# Mutating an antibody Fv against HisIE

The target was the histidine biosynthesis bifunctional protein HisIE from Lentilactobacillus, possibly just one domain of it. The Fv sat against a helix and the loop and strand residues beside it. All structures and binding changes here were computed predictions, not measurements.

Target: MVPTIVVDDKTDQVLMMAYVNEESYQLSLKTMQTWFWSRSRKELWHKGETSGNTQQIVAIQIDCDEDTLLMRVIPAGPACHTGHTSCFYRTVVDKNQEE

Starting Fv: VH: DVQLQESGPSLVKPSQTLSLTCSVTGDSFSSISWSWIRKFPGNRLEYMGFVNLFGLRGYNPSLKSRISITRDTSKNQYYLDLNSVTTEDTATYYCANTLFDYWGQGTLVTVSA VL: DIVLTQSPATLSVTPGNSVSLSCRASQSGSLILHWYQQKSHESPRLLIKYASTLHSGIPSRFSGSGSGTDFTLSINSVETEDFGMYFCQQFKNLIDTFGGGTKLEIK

This is the structural model for those sequences.
């Protein structure tokens, strides 16, 4: 099972990260939509199945150590269940901003 | 909504190739690949195979030597070719999206001399 | 190869009674186990996803349970519109497999 980064193919924005096992990877290839493995729920999940916010895969890349996938997608809507485009919407540290 | 419709001959002679077309219209959030399934007279369903957007194909091993599933993206059409048919290939043939939440109406194909 | 064995092959029930349909998989490790209904002269209709999730628009009298290799579709208070064929389906190794089906008929 491997971590998978999901990137908007048009904007290069990192949308989310999730985990992929062999079955979710095969389903992703079969459908060209993102499918993940939920470690907490111990089940497969199809991103956007209920909300309609699916993610159409246009490319899959693997990192240099071959232990992480990157999926470039065309999103149908927000990646985050909170309604944000990206799940990475909260800032912990940003040295480029001084307040 | 997605709409699917199967078309092709209703009668095929033994040893010939069965060729069917699936025509797809409408929008789908889940459907960039399509599958063929058949139902035999005894009500048994058999998955036949799929093809996806990039040409990846998967076939039921029992049909592997006889089956070809192809597509024409410009026409939104998906094709089934089943070679060397016998009377045991008589069935209702369905196309469906790969998640099986959209199905065509089905087309009955009889293989008879 | 994956085999899905459904039992019984035929189940006769009086409307208003509850029933359970069994599906046994020859291999575990796939979480894609779905249930379908097919009435005469109709296309299959998805009922239950992922063993236990009710599909949108399906009446709540349908429910699914089970894990591993043993799965059950339950129908509480069967209605006359429920008679027909019921199939389980598993996805593994890029291949979908359907069970042999259970015919639900009026007693």

Numbering is sequential along each chain. Binder residues are marked VH or VL, and the rest belong to the target. "The parent" means the best design at that point.

## Design 1: VH N52E, VL F91W, VL N93T

VH N52 hydrogen-bonded to the L29 backbone, VL F91 lay against L27 and K30, and the VL N93 backbone bonded to Q26. The design ranked far worse than the start. No reliable pose emerged, so crowding by tryptophan or a misplaced glutamate charge remained guesses.

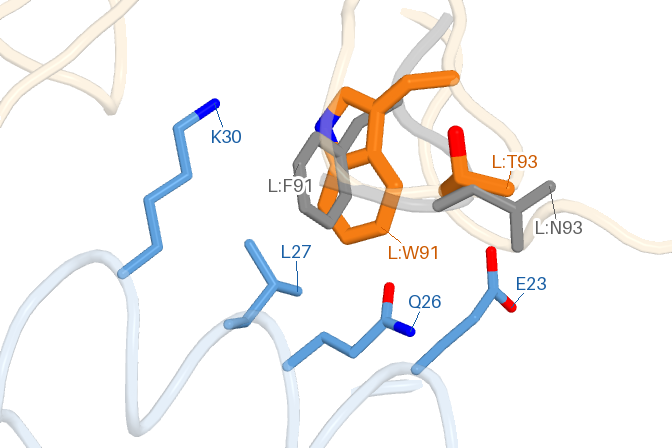
VL F91W and VL N93T overlaid on the parent's pose near E23, Q26, L27 and K30, with old side chains gray, new ones orange and target residues blue. Each close-up shows one of several predicted models, with close polar atoms joined by dashes; the description keeps to bonds found in a majority of the models.

## Design 2: VL N93H

VL N93, in CDR-L3, reached Q26 through its backbone. Histidine was predicted to bind worse. The pose was uncertain, but a bulkier ring may have disturbed the loop, since even a backbone bond depends on the side chain fitting.

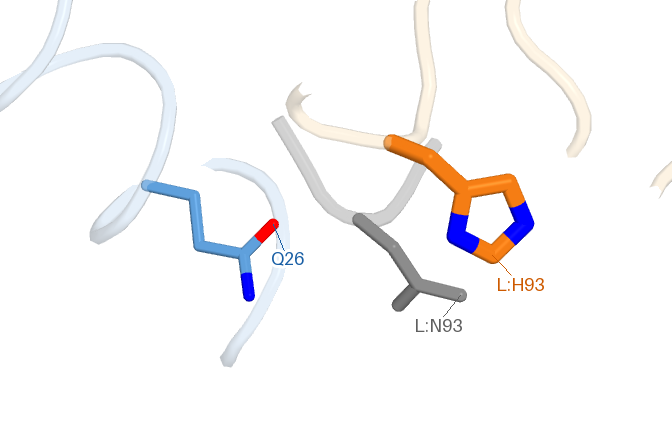
VL N93H overlaid on the parent's pose beside Q26.

## Design 3: VL T53I, VL L94T

VL T53 in CDR-L2 had no consistent contact, while VL L94 packed against Q26 and bonded to it through its backbone. The pair underperformed in silico. Without a dependable pose, lost leucine packing was only a plausible cause.

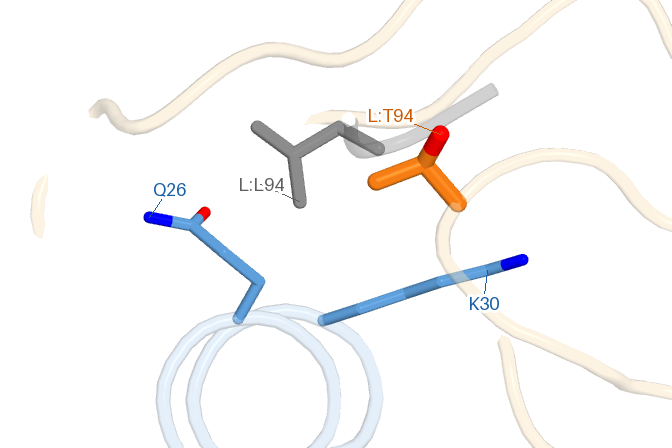
VL L94T with Q26 and K30.

## Design 4: VH T98D, VL F91M

VH T98 in CDR-H3 and VL F91 both rested on K30, with the phenylalanine also covering L27. This was expected to be a much weaker binder, and it could not be placed reliably. Aspartate near lysine sounds attractive, but both mutations may have spoiled the fit around K30.

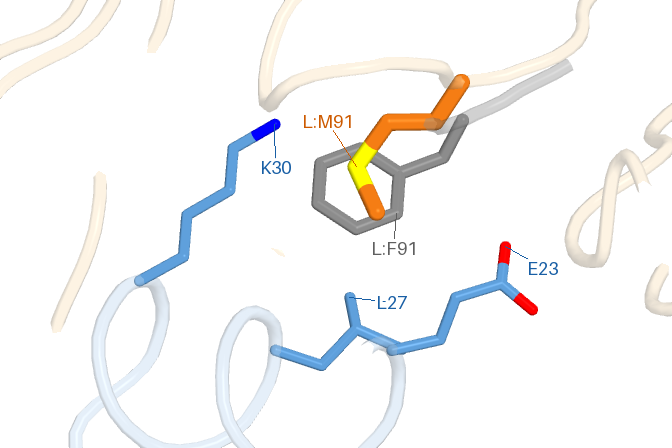
VL F91M overlaid on the parent's pose near E23, L27 and K30.

## Design 5: VH S30H, VL K49Q, VL F91R

VH S30 grazed Q33, framework residue VL K49 formed a salt bridge with E49, and VL F91 contacted L27 and K30. The mutations were predicted to diminish binding sharply. The geometry was unresolved, though removing a charge pair and putting arginine near K30 could each have hurt.

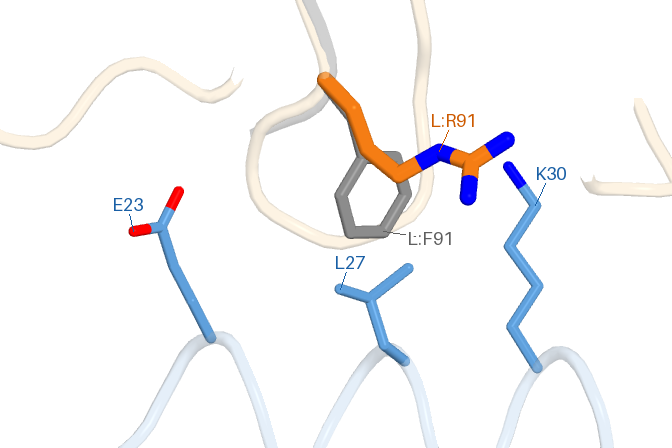
VL F91R superimposed on the parent's pose with E23, L27 and K30.

## Design 6: VH I32V, VH F50Y, VL G29D

VH I32 touched M32, VH F50 leaned on K30, and VL G29 brushed E23. The design ranked far worse and gave no trustworthy pose. The aspartate may have repelled E23, or the tyrosine hydroxyl may have lacked room.

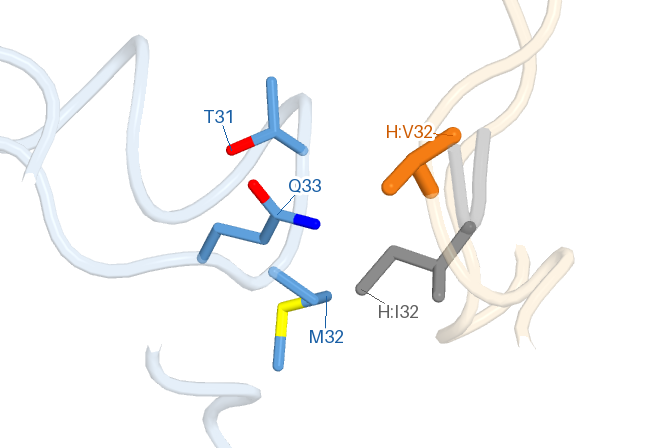
VH I32V overlaid on the parent's pose near T31, M32 and Q33.

## Design 7: VH L99R

VH L99 in CDR-H3 sat against T31 and W35. Arginine underperformed in silico. Its placement was uncertain, but a long, charged side chain probably suited this patch less well than a compact hydrophobic one.

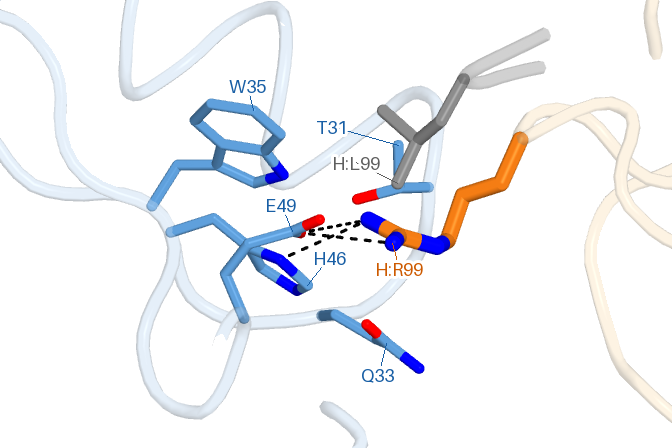
VH L99R among T31, Q33, W35, H46 and E49.

## Design 8: VH S30N, VH I32L, VL Y50A

VH S30 skimmed Q33 and VH I32 met M32, while VL Y50 packed against W35 and E49 and hydrogen-bonded to the latter. The design was predicted to bind worse. No clear pose resulted; losing the tyrosine's ring and hydroxyl was a likely contributor, though never tested alone.

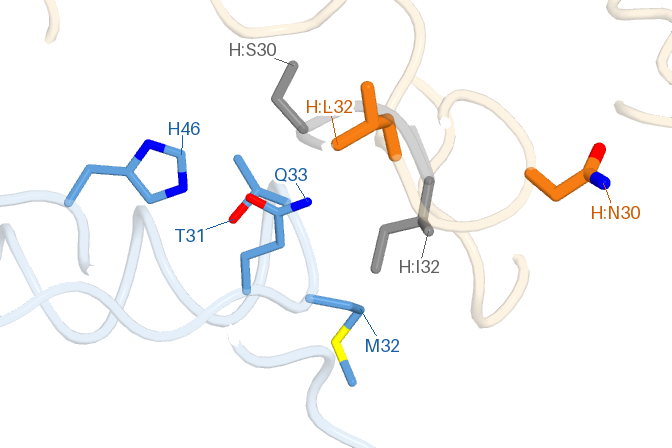
VH I32L and VH S30N overlaid on the parent's pose near T31, M32, Q33 and H46.

## Design 9: VH F29Y, VH I32T, VH F50K

The original residues contacted A76, M32 and K30, respectively. The design underperformed badly in silico, with no settled pose. Every mutation made a hydrophobic contact more polar, and the new lysine may also have repelled K30.

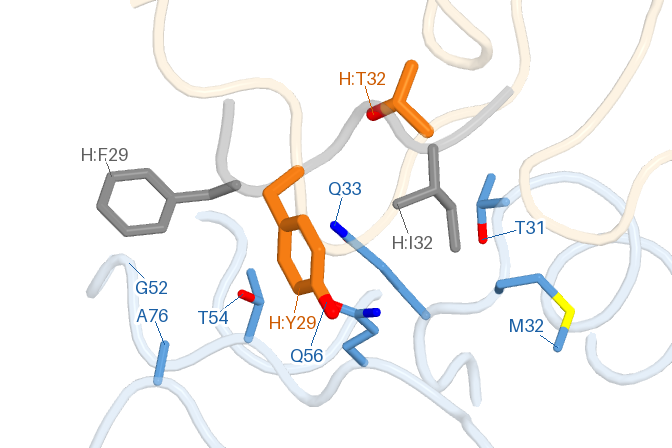
VH I32T and VH F29Y overlaid on the parent's pose, with target residues including M32, Q56 and A76.

## Design 10: VL S30H

VL S30 in CDR-L1 hydrogen-bonded to E23. The mutant ranked about the same, leaving the starting Fv as the parent. Histidine made no lasting contact, suggesting that the serine's bond contributed little, as often happens where water can substitute.

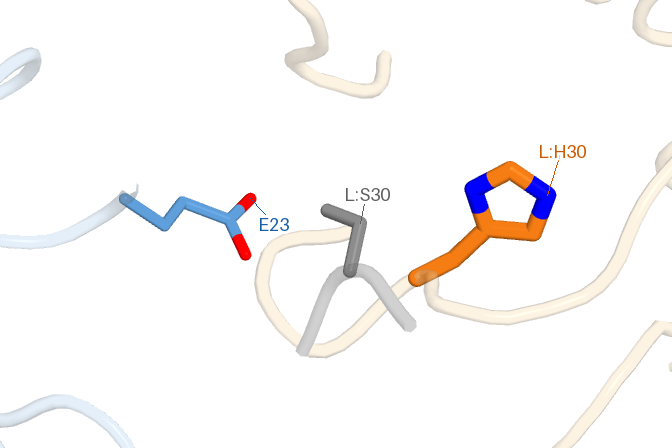
VL S30H beside E23.

## Design 11: VL N93P, VL I95Y

In CDR-L3, VL N93 had its backbone bond to Q26, and VL I95 had no stable contact. The pair was predicted to boost binding and became the parent.

VL P93 packed against E23, Q26 and L27, whereas VL Y95 only grazed K30. VL F91 gained contact with T31, and the VL K92 backbone bonded to K30. Proline restricts backbone motion and may have shaped the loop to fit the helix, although the mutations were not separated.

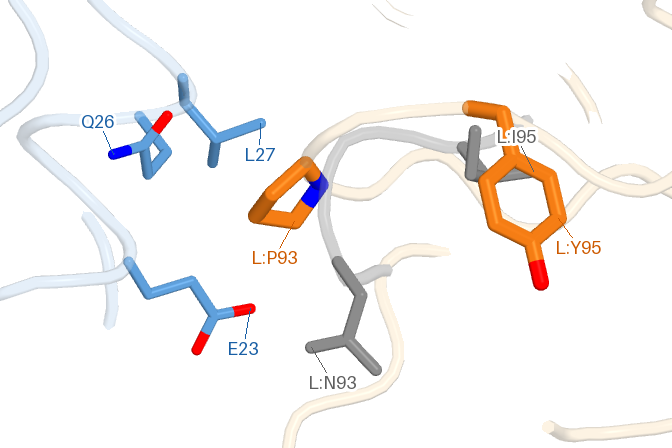
VL N93P and VL I95Y near E23, Q26 and L27, with the old binder overlaid on the new pose.

## Design 12: VH L53S

VH L53 in CDR-H2 lay against M32. Serine outperformed it in silico and was carried forward. The new residue hardly reached M32, but VH S31 gained packing against Q56. Trimming the leucine may have let the neighboring loop settle closer.

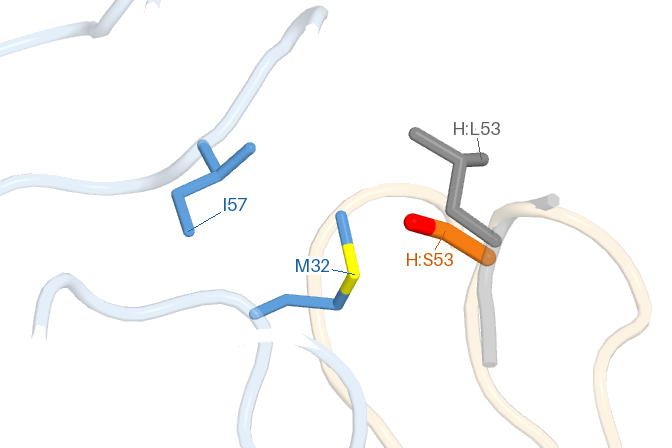
VH L53S with M32 and I57.

## Design 13: VH S31R

VH S31 in CDR-H1 both packed against and hydrogen-bonded to Q56. Predicted binding was essentially unchanged, so serine stayed. Arginine still packed against Q56, bonded to it through its backbone and reached I74. The cost of ordering a flexible side chain may have offset that extra contact.

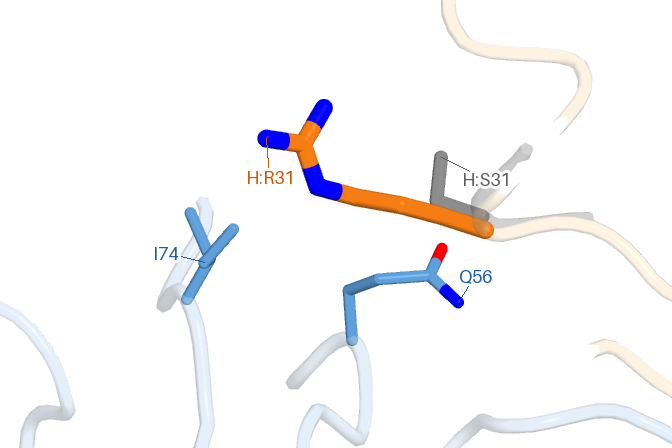
VH S31R with Q56 and I74.

## Design 14: VH I32G, VH S33A, VL L31H

In this parent, neither VH I32 nor VL L31 held a steady contact. VH S33 hydrogen-bonded to the K30 backbone and touched T31. The design ranked better and became the parent.

VH A33 kept the T31 packing without the hydrogen bond, VH G32 brushed M32, and VL H31 made no consistent contact. Smaller CDR-H1 residues may have eased the fit, but the contacts did not explain the gain or single out a mutation.

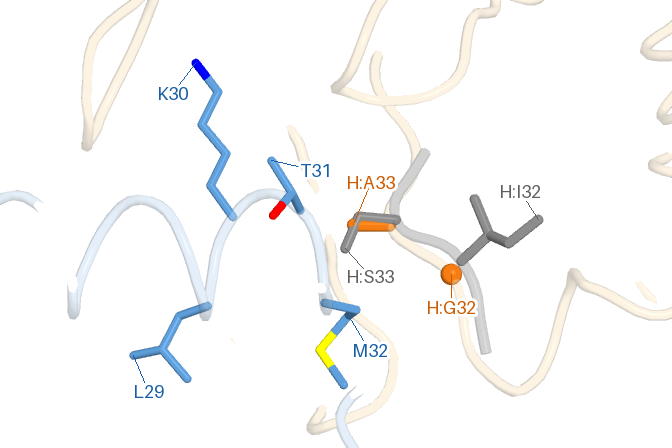
VH S33A and VH I32G beside L29, K30, T31 and M32.

## Design 15: VH S31R

The same mutation was made in the new parent, where VH S31 still packed against and bonded to Q56. It ranked about level and was not kept. Arginine again held Q56 and reached I74, so the extra reach appeared to add little in either background.

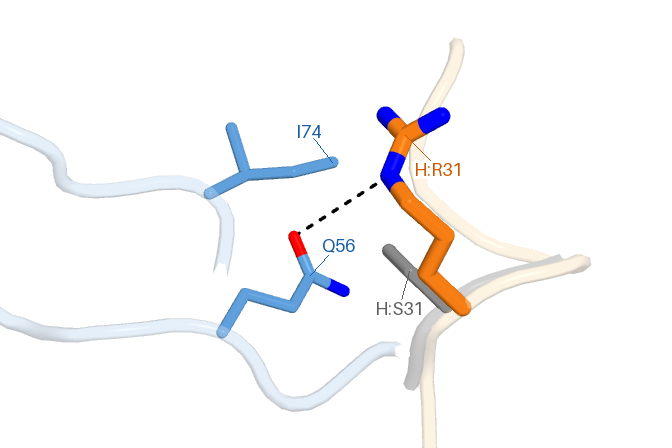
VH S31R shown against Q56 and I74.

## Design 16: VH F29I, VH F54M, VL I32L

VH F29 by now had no regular contact. VH F54 in CDR-H2 covered a hydrophobic patch of L29, M32, I57, V58 and A59, and VL I32 met W35 and L44. The result was expected to be a weaker binder.

VH M54 retained only M32 and A59, and VH S31 lost its Q56 packing. VL L32 kept the same partners, and VH I29 remained disengaged. A looser fit on the VH side seemed the likeliest cause.

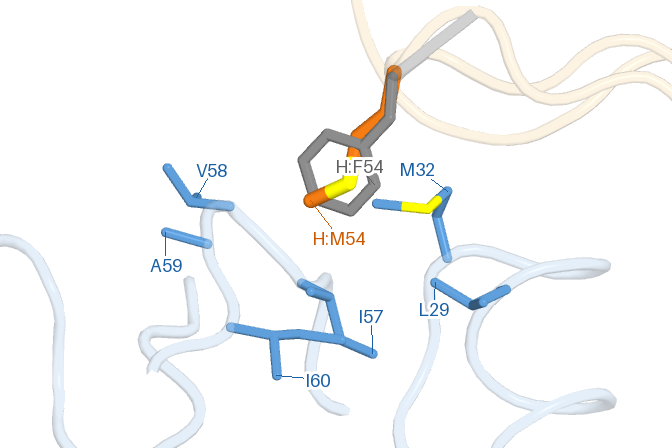
VH F54M among L29, M32, I57, V58, A59 and I60.

## Design 17: VH A33I

VH A33 rested against T31. Isoleucine was predicted to bind far worse.

It touched both K30 and T31, and new contacts appeared from VH N52 and VH L56 to K30 and from VH S53 to M32. However, VH S31 lost its Q56 packing, VH F54 lost A59, and VH T98 lost its bond to the K30 backbone. The branched side chain probably acted as a wedge in a space that accommodated serine or alanine.

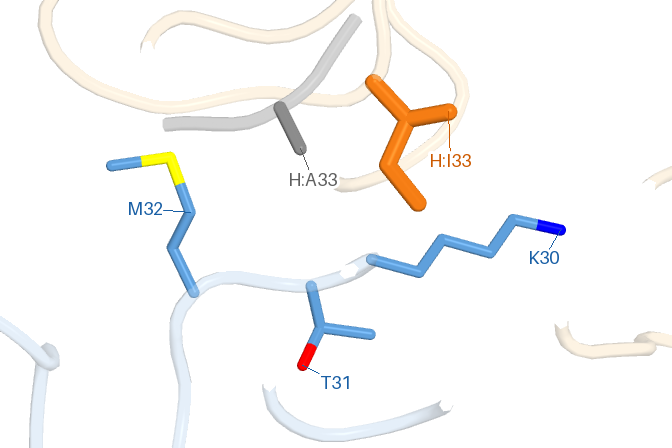
VH A33I with K30, T31 and M32.

## Design 18: VH F54L, VL P93S, VL Y95Q

VH F54 spanned its hydrophobic patch, VL P93 lay on E23, Q26 and L27, and VL Y95 skimmed K30. The design ranked about the same, and the parent was retained.

VH L54 touched only M32, VL S93 made a backbone bond to Q26, and VL Q95 had no steady partner. VL F91 lost T31 and W35, and VL K92 lost its K30 bond. Meanwhile, backbone bonds formed from VH T98 to K30 and from VL H31 to E23, and that histidine packed against W37. These gains may have compensated, so neither VH F54 nor VL P93 appeared indispensable.

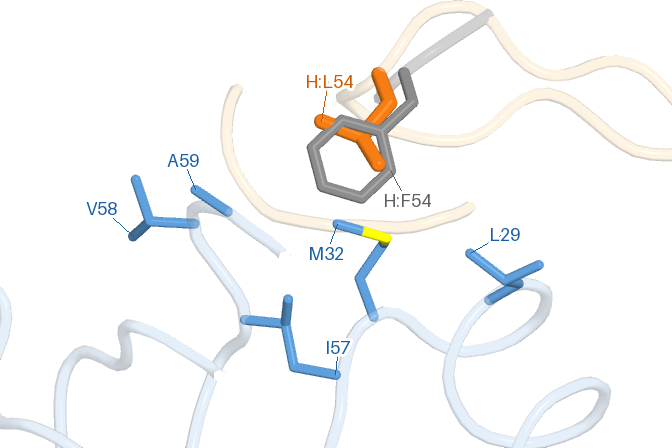
VH F54L among L29, M32, I57, V58 and A59.

## The final design and what the predictions favored

Design 14 was the best overall and ranked far better than the start. It carried VH I32G, S33A and L53S, together with VL L31H, N93P and I95Y.

Final Fv: VH: DVQLQESGPSLVKPSQTLSLTCSVTGDSFSSGAWSWIRKFPGNRLEYMGFVNSFGLRGYNPSLKSRISITRDTSKNQYYLDLNSVTTEDTATYYCANTLFDYWGQGTLVTVSA VL: DIVLTQSPATLSVTPGNSVSLSCRASQSGSHILHWYQQKSHESPRLLIKYASTLHSGIPSRFSGSGSGTDFTLSINSVETEDFGMYFCQQFKPLYDTFGGGTKLEIK

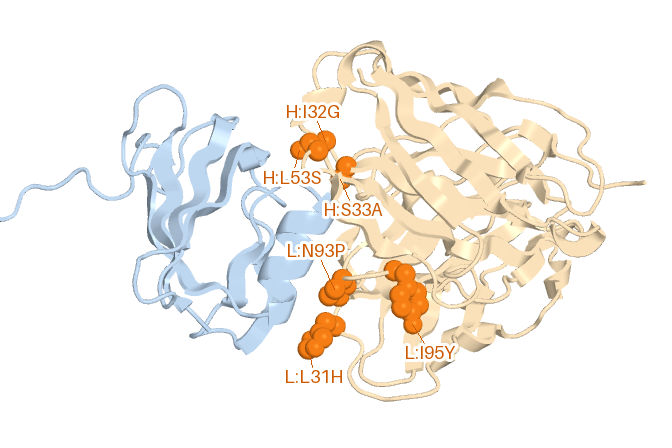
The whole final complex, with the target pale blue, the binder pale orange and side chains that differ from the start as orange spheres.

The confidently modelled interface centered on K30. VH F50, VH T98 and VL F91 packed around it, VL D96 paired with its charge, and VH T98 and the VL K92 backbone added hydrogen bonds. Nearby, VH N52 bonded to the L29 backbone.

Around that center, the predictions favored nonpolar side chains: VH F54 on the patch around M32, VH L99 on T31 and H46, VL I32 on W35 and L44, and VL P93 on the helix. Polar partners completed the site, with VL K49 and VL Y50 at E49 and VH S31 at Q56. Small residues were preferred at VH 33 and VH 53, and possibly VH 32.

The clearest things to avoid were bulk at VH 33, arginine at VH 99 and histidine at VL 93, each tested alone. Every design replacing VH F50 or VL F91 also ranked far worse, though always alongside other mutations, so the predictions tentatively favored keeping both phenylalanines against K30.